Shaping a minibinder for an exonuclease surface

A surface that mixes oily side chains with polar groups poses a chemical problem: a binder must cover the former without stranding the latter away from hydrogen-bond partners. Here that surface belongs to a Malacoplasma exonuclease, possibly DNA polymerase III or one domain of it, and the binder is a 69-residue miniprotein. All structures and binding changes below are computed predictions, not experimental observations.

Target sequence: MLKDLFKDRKIVIFDIKTTEEGLDSEILYFAARTYINNEMVSKHNFFIATDKKIPGNIIRKYRITNKKIESEGIDKMSALENMTYIFQDAILFTYNGDNFVFPLLEKIYKECGYNLQISEIDALKLAKQIIGFDDDISLEELATKLGVRYEEERLLGSPYTTMVLEKIWFRLKSFIIS

Starting binder: SEERQIAILMAAFSPLMQNPEFRRAYEEKARQYKKAHGIPEDDNSLPQNRDFQRELYRFLIKKGLVSPQ

Folding the sequences together gives this model.
Amino acid sequence: MLKDLFKDRKIVIFDIKTTEEGLDSEILYFAARTYINNEMVSKHNFFIATDKKIPGNIIRKYRITNKKIESEGIDKMSALENMTYIFQDAILFTYNGDNFVFPLLEKIYKECGYNLQISEIDALKLAKQIIGFDDDISLEELATKLGVRYEEERLLGSPYTTMVLEKIWFRLKSFIIS
Amino acid sequence: SEERQIAILMAAFSPLMQNPEFRRAYEEKARQYKKAHGIPEDDNSLPQNRDFQRELYRFLIKKGLVSPQ
């Protein structure tokens, strides 16, 4: 379909973990895998320092504790600078980007005096069009629809979500990139 | 189907606008469409206009940027 329009383009498949599900969230963890022409050229992951207490349900779900963030978290401004370099001239691919991830990122960057310019594809929105369903489904359900293994026990403080998204990207990209 | 192909194109619209060939074709078709329909040049609603999306898709095929399925 879209011949050569994505040739030599940087594709960043990424995921964030946050303190909550709303736009008042802070980012706790970032993981990304970057591809050019179907070859991985880099991968990044880091914890991000915060002064907020992490809610107990988030600690239990992802094993991201205040102690972990205090010892391993990089400075928020340094994290945003790193993410900016990772996102530069890239097509961004993430789950639920349009309704949460990108609005949150835009808000956080604006609060720090920057305007984030992004080019993005929302994994869920794209899958809805390719597979032909209307419901907002979980990442686990989306992975299942695409034959991608999803093991909830592997979410614990790791880039596993990004690895799942990577496989989802390679399932869907043939409908965009020929 | 044409409808599905248009929907897939629009799901990838943001990165497509970063391609100079696509952007030029978009701008040319947008200008033509605005003129034909009496739409102000500073209007920014065309990406959400279903009729425009279809005309853009067909124009991209004519330009060789999209292959019909």
């Amino acid at each position: 379909m879209l011949k050569d329009l994505f040739k030599d383009r940087k594709i960043v498949i990424f995921d964030i973990k946050t303190t909550e599900e709303g736009l008042d969230s802070e980012i706790l963890y970032f993981a990304a895998r970057t591809y050019i022409n179907n070859e991985m050229v880099s991968k990044h992951n880091f914890f991000i320092a915060t002064d907020k207490k992490i809610p107990g349900n988030i600690i239990r779900k992802y094993r991201i504790t205040n102690k972990k963030i205090e010892s391993e978290g990089i400075d928020k401004m340094s994290a945003l600078e790193n993410m900016t370099y990772i996102f530069q001239d890239a097509i961004l691919f993430t789950y639920n980007g349009d309704n949460f991830v990108f609005p949150l990122l835009e808000k956080i960057y604006k609060e720090c005096g920057y305007n984030l310019q992004i080019s993005e594809i929302d994994a869920l929105k794209l899958a809805k069009q390719i597979i032909g369903f209307d419901d907002d489904i979980s990442l686990e359900e989306l992975a299942t629809k695409l034959g991608v293994r999803y093991e909830e026990e592997r979410l614990l403080g790791s880039p596993y979500t990004t690895m799942v998204l990577e496989k989802i990207w390679f399932r869907l990209k043939s409908f965009i990139i020929s | 189907s044409e409808e599905r192909q248009i929907a897939i194109l629009m799901a990838a619209f943001s990165p497509l606008m970063q391609n100079p060939e696509f952007r030029r074709a978009y701008e040319e078709k947008a200008r033509q469409y605005k003129k034909a329909h009496g739409i102000p040049e500073d209007d920014n609603s065309l990406p959400q206009n279903r009729d425009f999306q279809r005309e853009l898709y067909r124009f991209l095929i004519k330009k060789g940027l999209v292959s019909p399925q």

Each mutant is made from the running best, initially the starting binder, and compared with it. All swaps are in the binder.

What happens with leucine in place of Arg4 and phenylalanine in place of Ala7, both in the first helix?

Result: The mutant is predicted to bind more weakly and is dropped. Before the swaps, Arg4 hydrogen-bonds to the backbone of target Ile130 and Ala7 rests against target Gln129. Afterward, the binder cannot be placed reliably. Leucine's side chain cannot make that hydrogen bond, and phenylalanine may be too bulky, so either could be responsible.

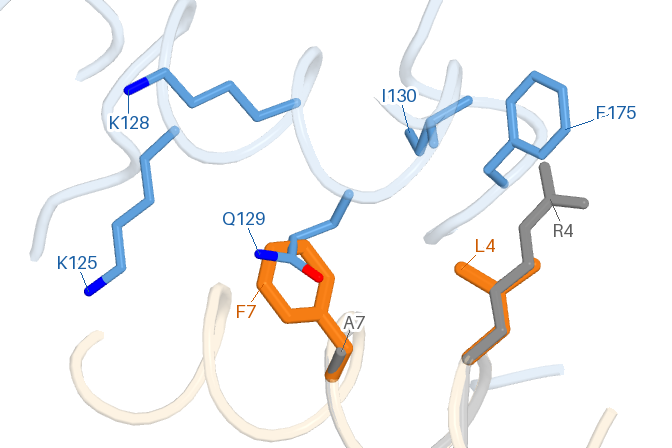
Leucine in place of Arg4 and phenylalanine in place of Ala7, overlaid on the earlier pose near target Gln129 and Ile130, with old side chains gray, new ones orange and target residues blue. Here and below, any dashes link polar atoms that lie close in one sampled model; only those that persist from model to model count as bonds in the text.

How does tryptophan in place of Ala11, a turn farther along, fare?

Result: It is less likely to bind, by the model, so alanine stays. Ala11 only grazes target Glu120, Ile121 and Leu126, and the mutant has no dependable docked position. Light contact apparently need not mean room for a large ring.

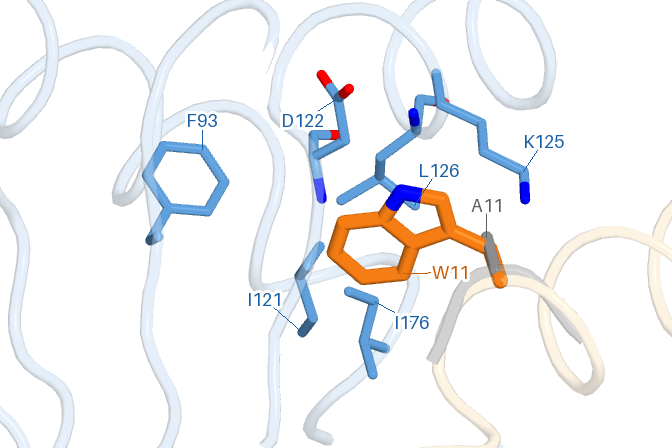
Tryptophan in place of Ala11, overlaid on the earlier pose near target Ile121, Lys125 and Leu126.

What about aspartate in place of Leu16, in the first helix, with leucine in place of Val66, in the tail?

Result: The pair is predicted to be deleterious and is discarded. Leu16 lies against target Leu5, while Val66 brushes target Leu2; the mutant's placement is uncertain. Putting a charge against an oily surface is a plausible cause, though the swaps are not tested separately.

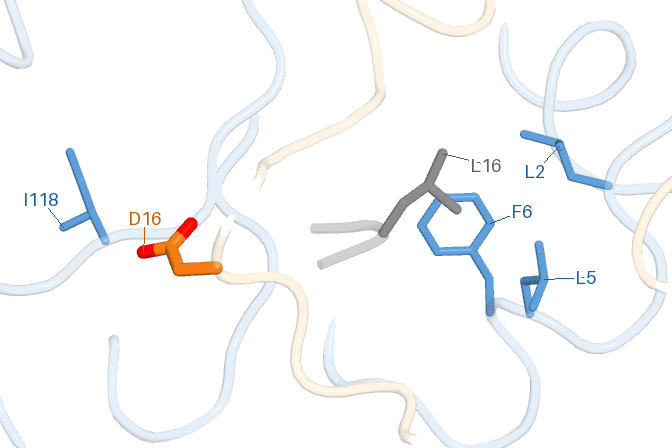
Aspartate in place of Leu16, overlaid on the earlier pose near target Leu2, Leu5 and Phe6.

What does glycine in place of Pro15, in the first helix, do?

Result: The modelled interaction gets much stronger, and this mutant becomes the running best. Proline sits against target Ile91 and Ile121, whereas glycine makes a backbone-to-backbone hydrogen bond with target Glu120. Binder Ser14 also gains packing and a hydrogen bond to that residue's backbone, and binder Ala11 settles against target Lys125. Glycine has the amide hydrogen that proline lacks, and its small size probably lets the two backbones meet.

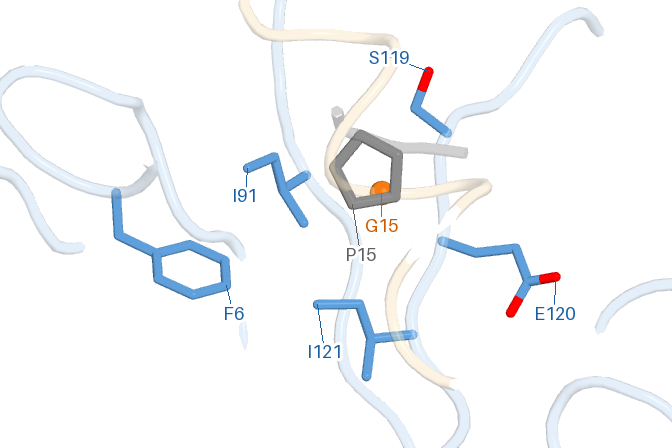
Glycine in place of Pro15, beside target Ile91, Glu120 and Ile121.

What follows from phenylalanine in place of the new Gly15?

Result: This swap is predicted to diminish binding sharply, so glycine stays. Where glycine bonds with target Glu120, the mutant yields no trustworthy complex. Phenylalanine has an amide hydrogen too, which suggests that small size is important here.

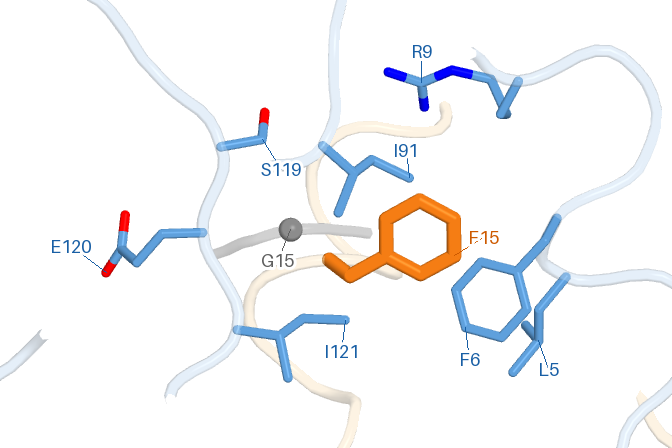
Phenylalanine in place of Gly15, near target Ile91, Ser119, Glu120 and Ile121.

How does the binder respond to leucine in place of Gln18, at the end of the first helix, and valine in place of Asn19, in the adjoining loop?

Result: It is predicted to bind more tightly, and both swaps carry forward. Gln18 touches target Asp89 and Ile91 and hydrogen-bonds to Ser119; leucine nestles against target Ala90, Ile91 and Ser119. Asn19 bonds to the backbone of target Leu5 and touches Arg9; valine leans on Leu5. Binder Leu65 and Val66 lose their packing with target Leu5 and Leu2, respectively. Burying more nonpolar surface may outweigh these losses, but neither swap can be credited alone.

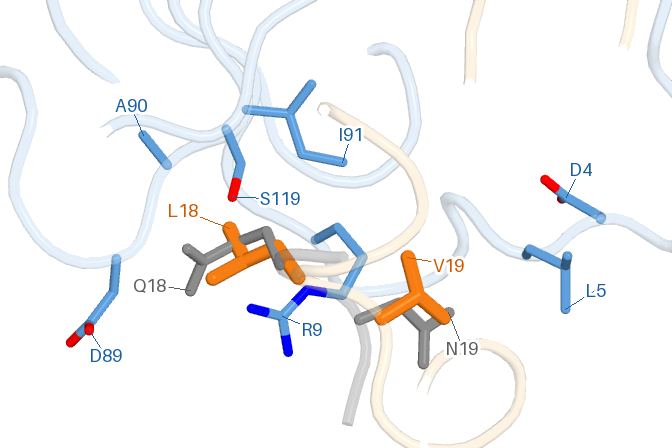
Leucine in place of Gln18 and valine in place of Asn19, near target Leu5, Ala90, Ile91 and Ser119.

What is the effect of valine in place of Leu9, in the first helix?

Result: The swap is predicted to be beneficial and joins the running best. Both side chains only skim target Leu2, so the contacts do not explain the gain.

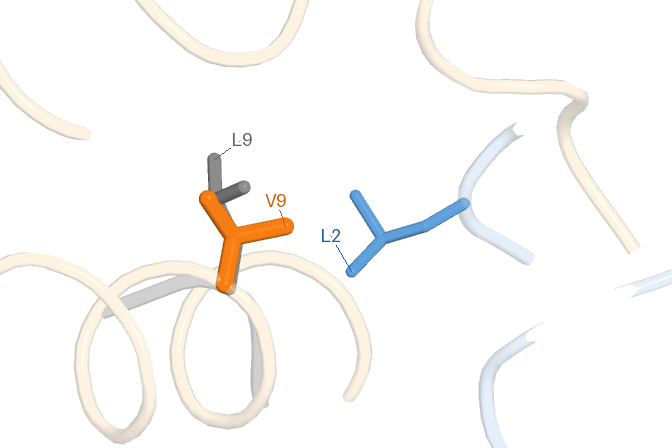
Valine in place of Leu9, near target Leu2.

How does leucine in place of Ala12, in the same helix, compare?

Result: It is predicted to be neutral and is not kept. Alanine touches target Ile121, while leucine also reaches Leu126 and Ile176. The backbone of binder Ser14 gains a hydrogen bond to target Ser119, but binder Ile8 loses contact with target Ile176. The gains and losses may cancel.

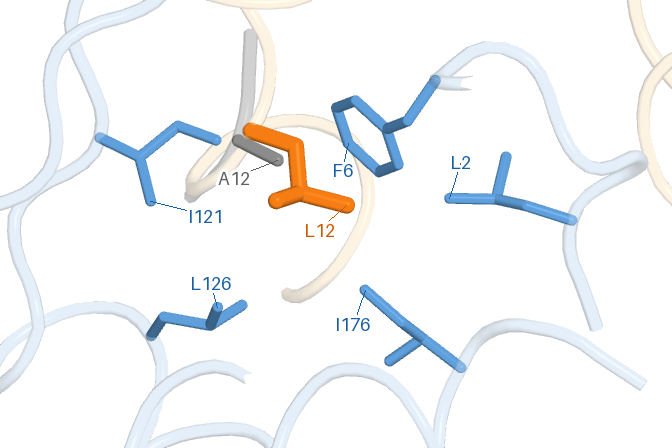
Leucine in place of Ala12, near target Ile121, Leu126 and Ile176.

What happens with threonine in place of Ser45, in a loop, and valine in place of Ser67, in the tail?

Result: The modelled interaction stays about the same, and both serines remain. Neither residue at position 45 makes lasting contact with the target. Position 67 keeps its hydrogen bond with target Met1, a link between backbones that needs no serine hydroxyl.

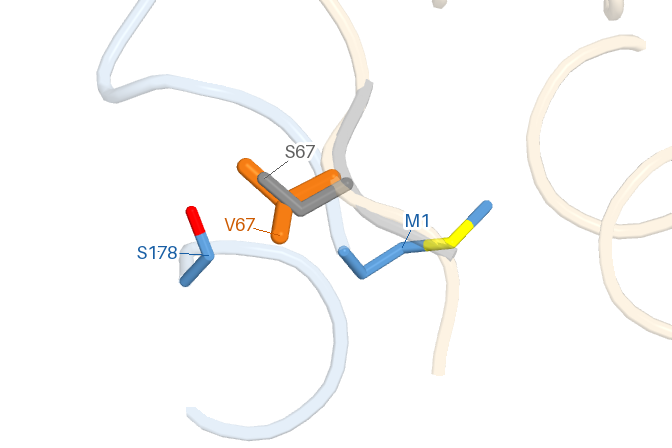
Valine in place of Ser67, near target Met1 and Ser178.

What about isoleucine in place of Leu65, also in the tail?

Result: Predicted binding is essentially unchanged, so the running best stands. Both residues pair their backbone with that of target Lys3. Isoleucine adds contact with target Leu5, to no evident advantage.

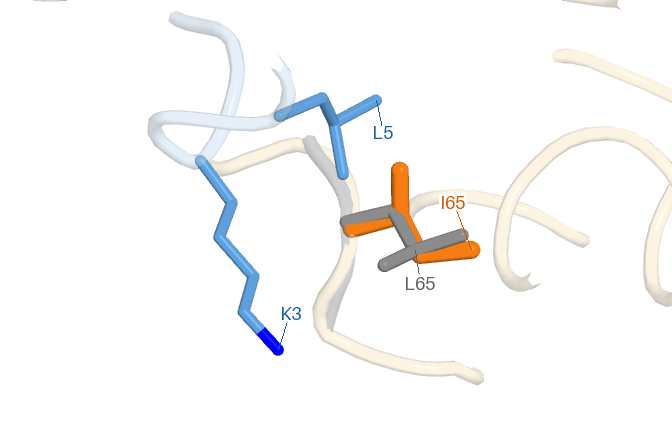
Isoleucine in place of Leu65, beside target Lys3 and Leu5.

How does leucine in place of Phe22, in the second helix, fare?

Result: The mutant is predicted to bind far more weakly and is set aside. Leucine still touches target Leu5, as phenylalanine does, but binder Val19 loses its contact with that residue, and binder Leu65 loses its hydrogen bond with target Lys3. The ring may brace the loop and tail in position.

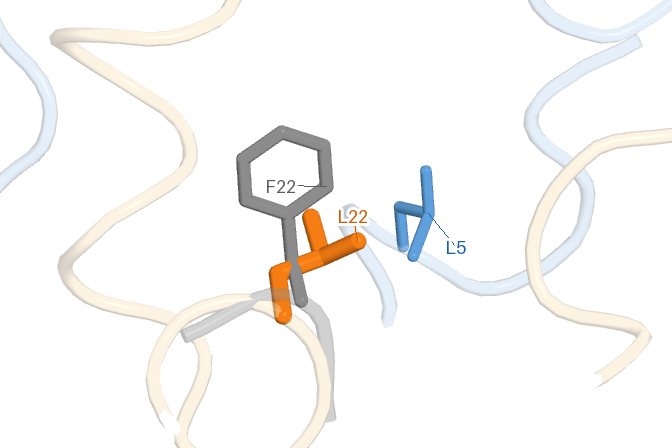
Leucine in place of Phe22, beside target Leu5.

What does threonine in place of Ser67 do in the tail?

Result: By the model, this mutant is about as likely to bind, and serine stays. The backbone hydrogen bond with target Met1 persists, as it does with valine, suggesting that the side chain matters little.

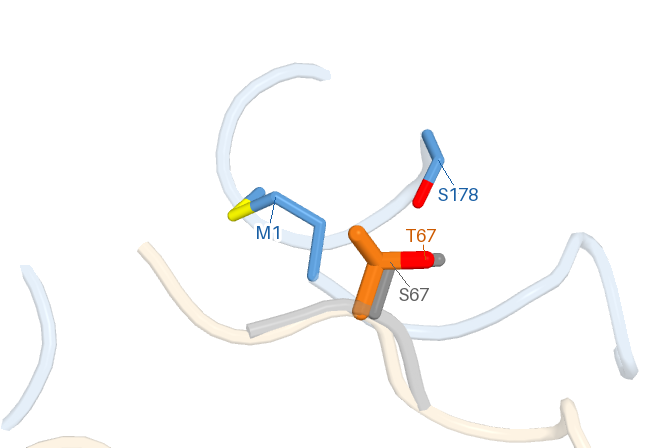
Threonine in place of Ser67, near target Met1 and Ser178.

What follows from tyrosine in place of Phe22, in the second helix?

Result: The modelled interaction gets much weaker, so phenylalanine is retained. Phe22 presses against target Leu5, but with tyrosine no convincing bound arrangement emerges. The added hydroxyl may crowd its neighbors or lack a partner. Together with the leucine mutant, this suggests a space closely fitted to phenylalanine.

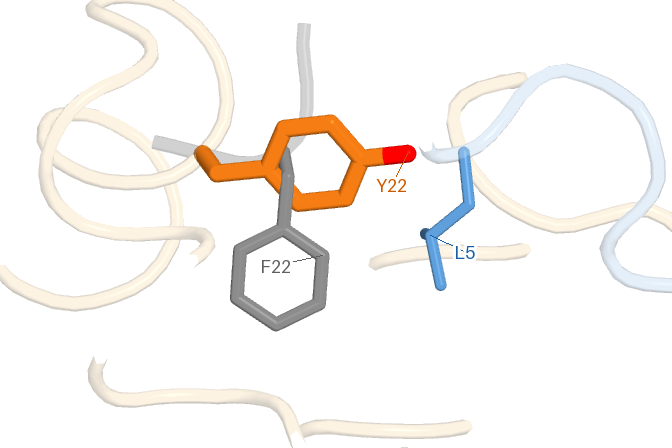
Tyrosine in place of Phe22, beside target Leu5.

What is the effect of aspartate in place of Gln5, early in the first helix?

Result: The swap is predicted to be neutral and is not adopted. Aspartate rests against target Met1, which glutamine hardly reaches, while binder Arg4 loses a hydrogen bond to the backbone of target Gln129. One change may offset the other.

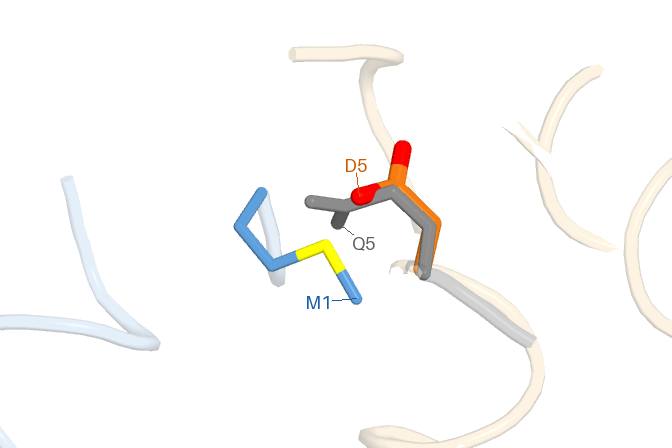
Aspartate in place of Gln5, near target Met1.

How does the binder respond to tyrosine in place of both Ala7 and Leu16, in the first helix?

Result: It is far less likely to bind, by the model, and neither swap is kept. In the running best, Ala7 meets target Gln129, and Leu16 fits among target Leu2, Leu5 and Phe6. The mutant cannot be positioned with confidence. Either ring could be too large for its site.

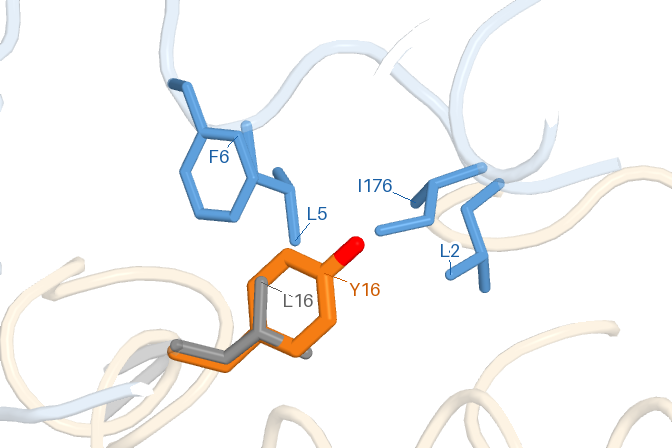
Tyrosine in place of Leu16, near target Leu2, Leu5 and Phe6.

The best design overall carries valine in place of Leu9, glycine in place of Pro15, leucine in place of Gln18 and valine in place of Asn19. It is predicted to bind far more tightly than the starting binder, with a confidently modelled interface.

Final binder: SEERQIAIVMAAFSGLMLVPEFRRAYEEKARQYKKAHGIPEDDNSLPQNRDFQRELYRFLIKKGLVSPQ

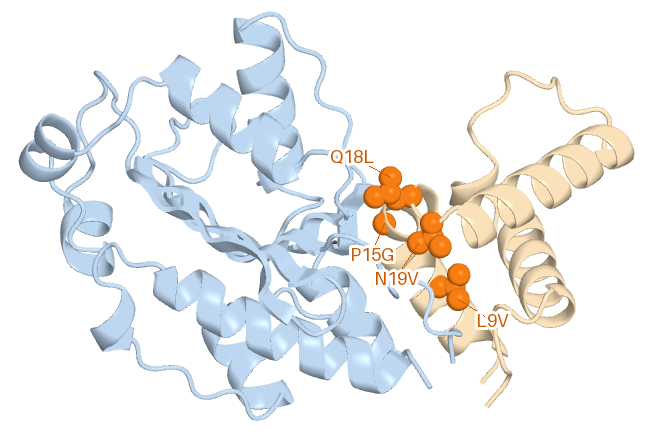
The whole final complex, with the target pale blue, the binder pale orange and side chains that differ from the start as orange spheres.

Against this target, the predictions favor a helix that lies close to the surface. Glycine at binder position 15 brings the largest predicted gain and, with Ser14, bonds to the backbone of target Glu120. Alanines suit positions 7 and 11, while Arg4 bonds to the target backbone from Gln129 to Ile131.

Nonpolar side chains supply the surrounding packing: binder Ile8 against target Ile130 and Ile176, binder Leu18 against target Ile91, and binder Leu16, Val19 and Phe22 around target Leu5. Valine is favored at position 9 for unclear reasons. Tail positions 65 and 67 attach through their backbones and tolerate the swaps tried.

The predictions disfavor proline or phenylalanine at 15, tryptophan at 11, and leucine or tyrosine at 22. Less certainly, because the evidence comes from paired swaps, they also argue against losing Arg4, adding an aromatic ring at 7, or putting aspartate or tyrosine at 16.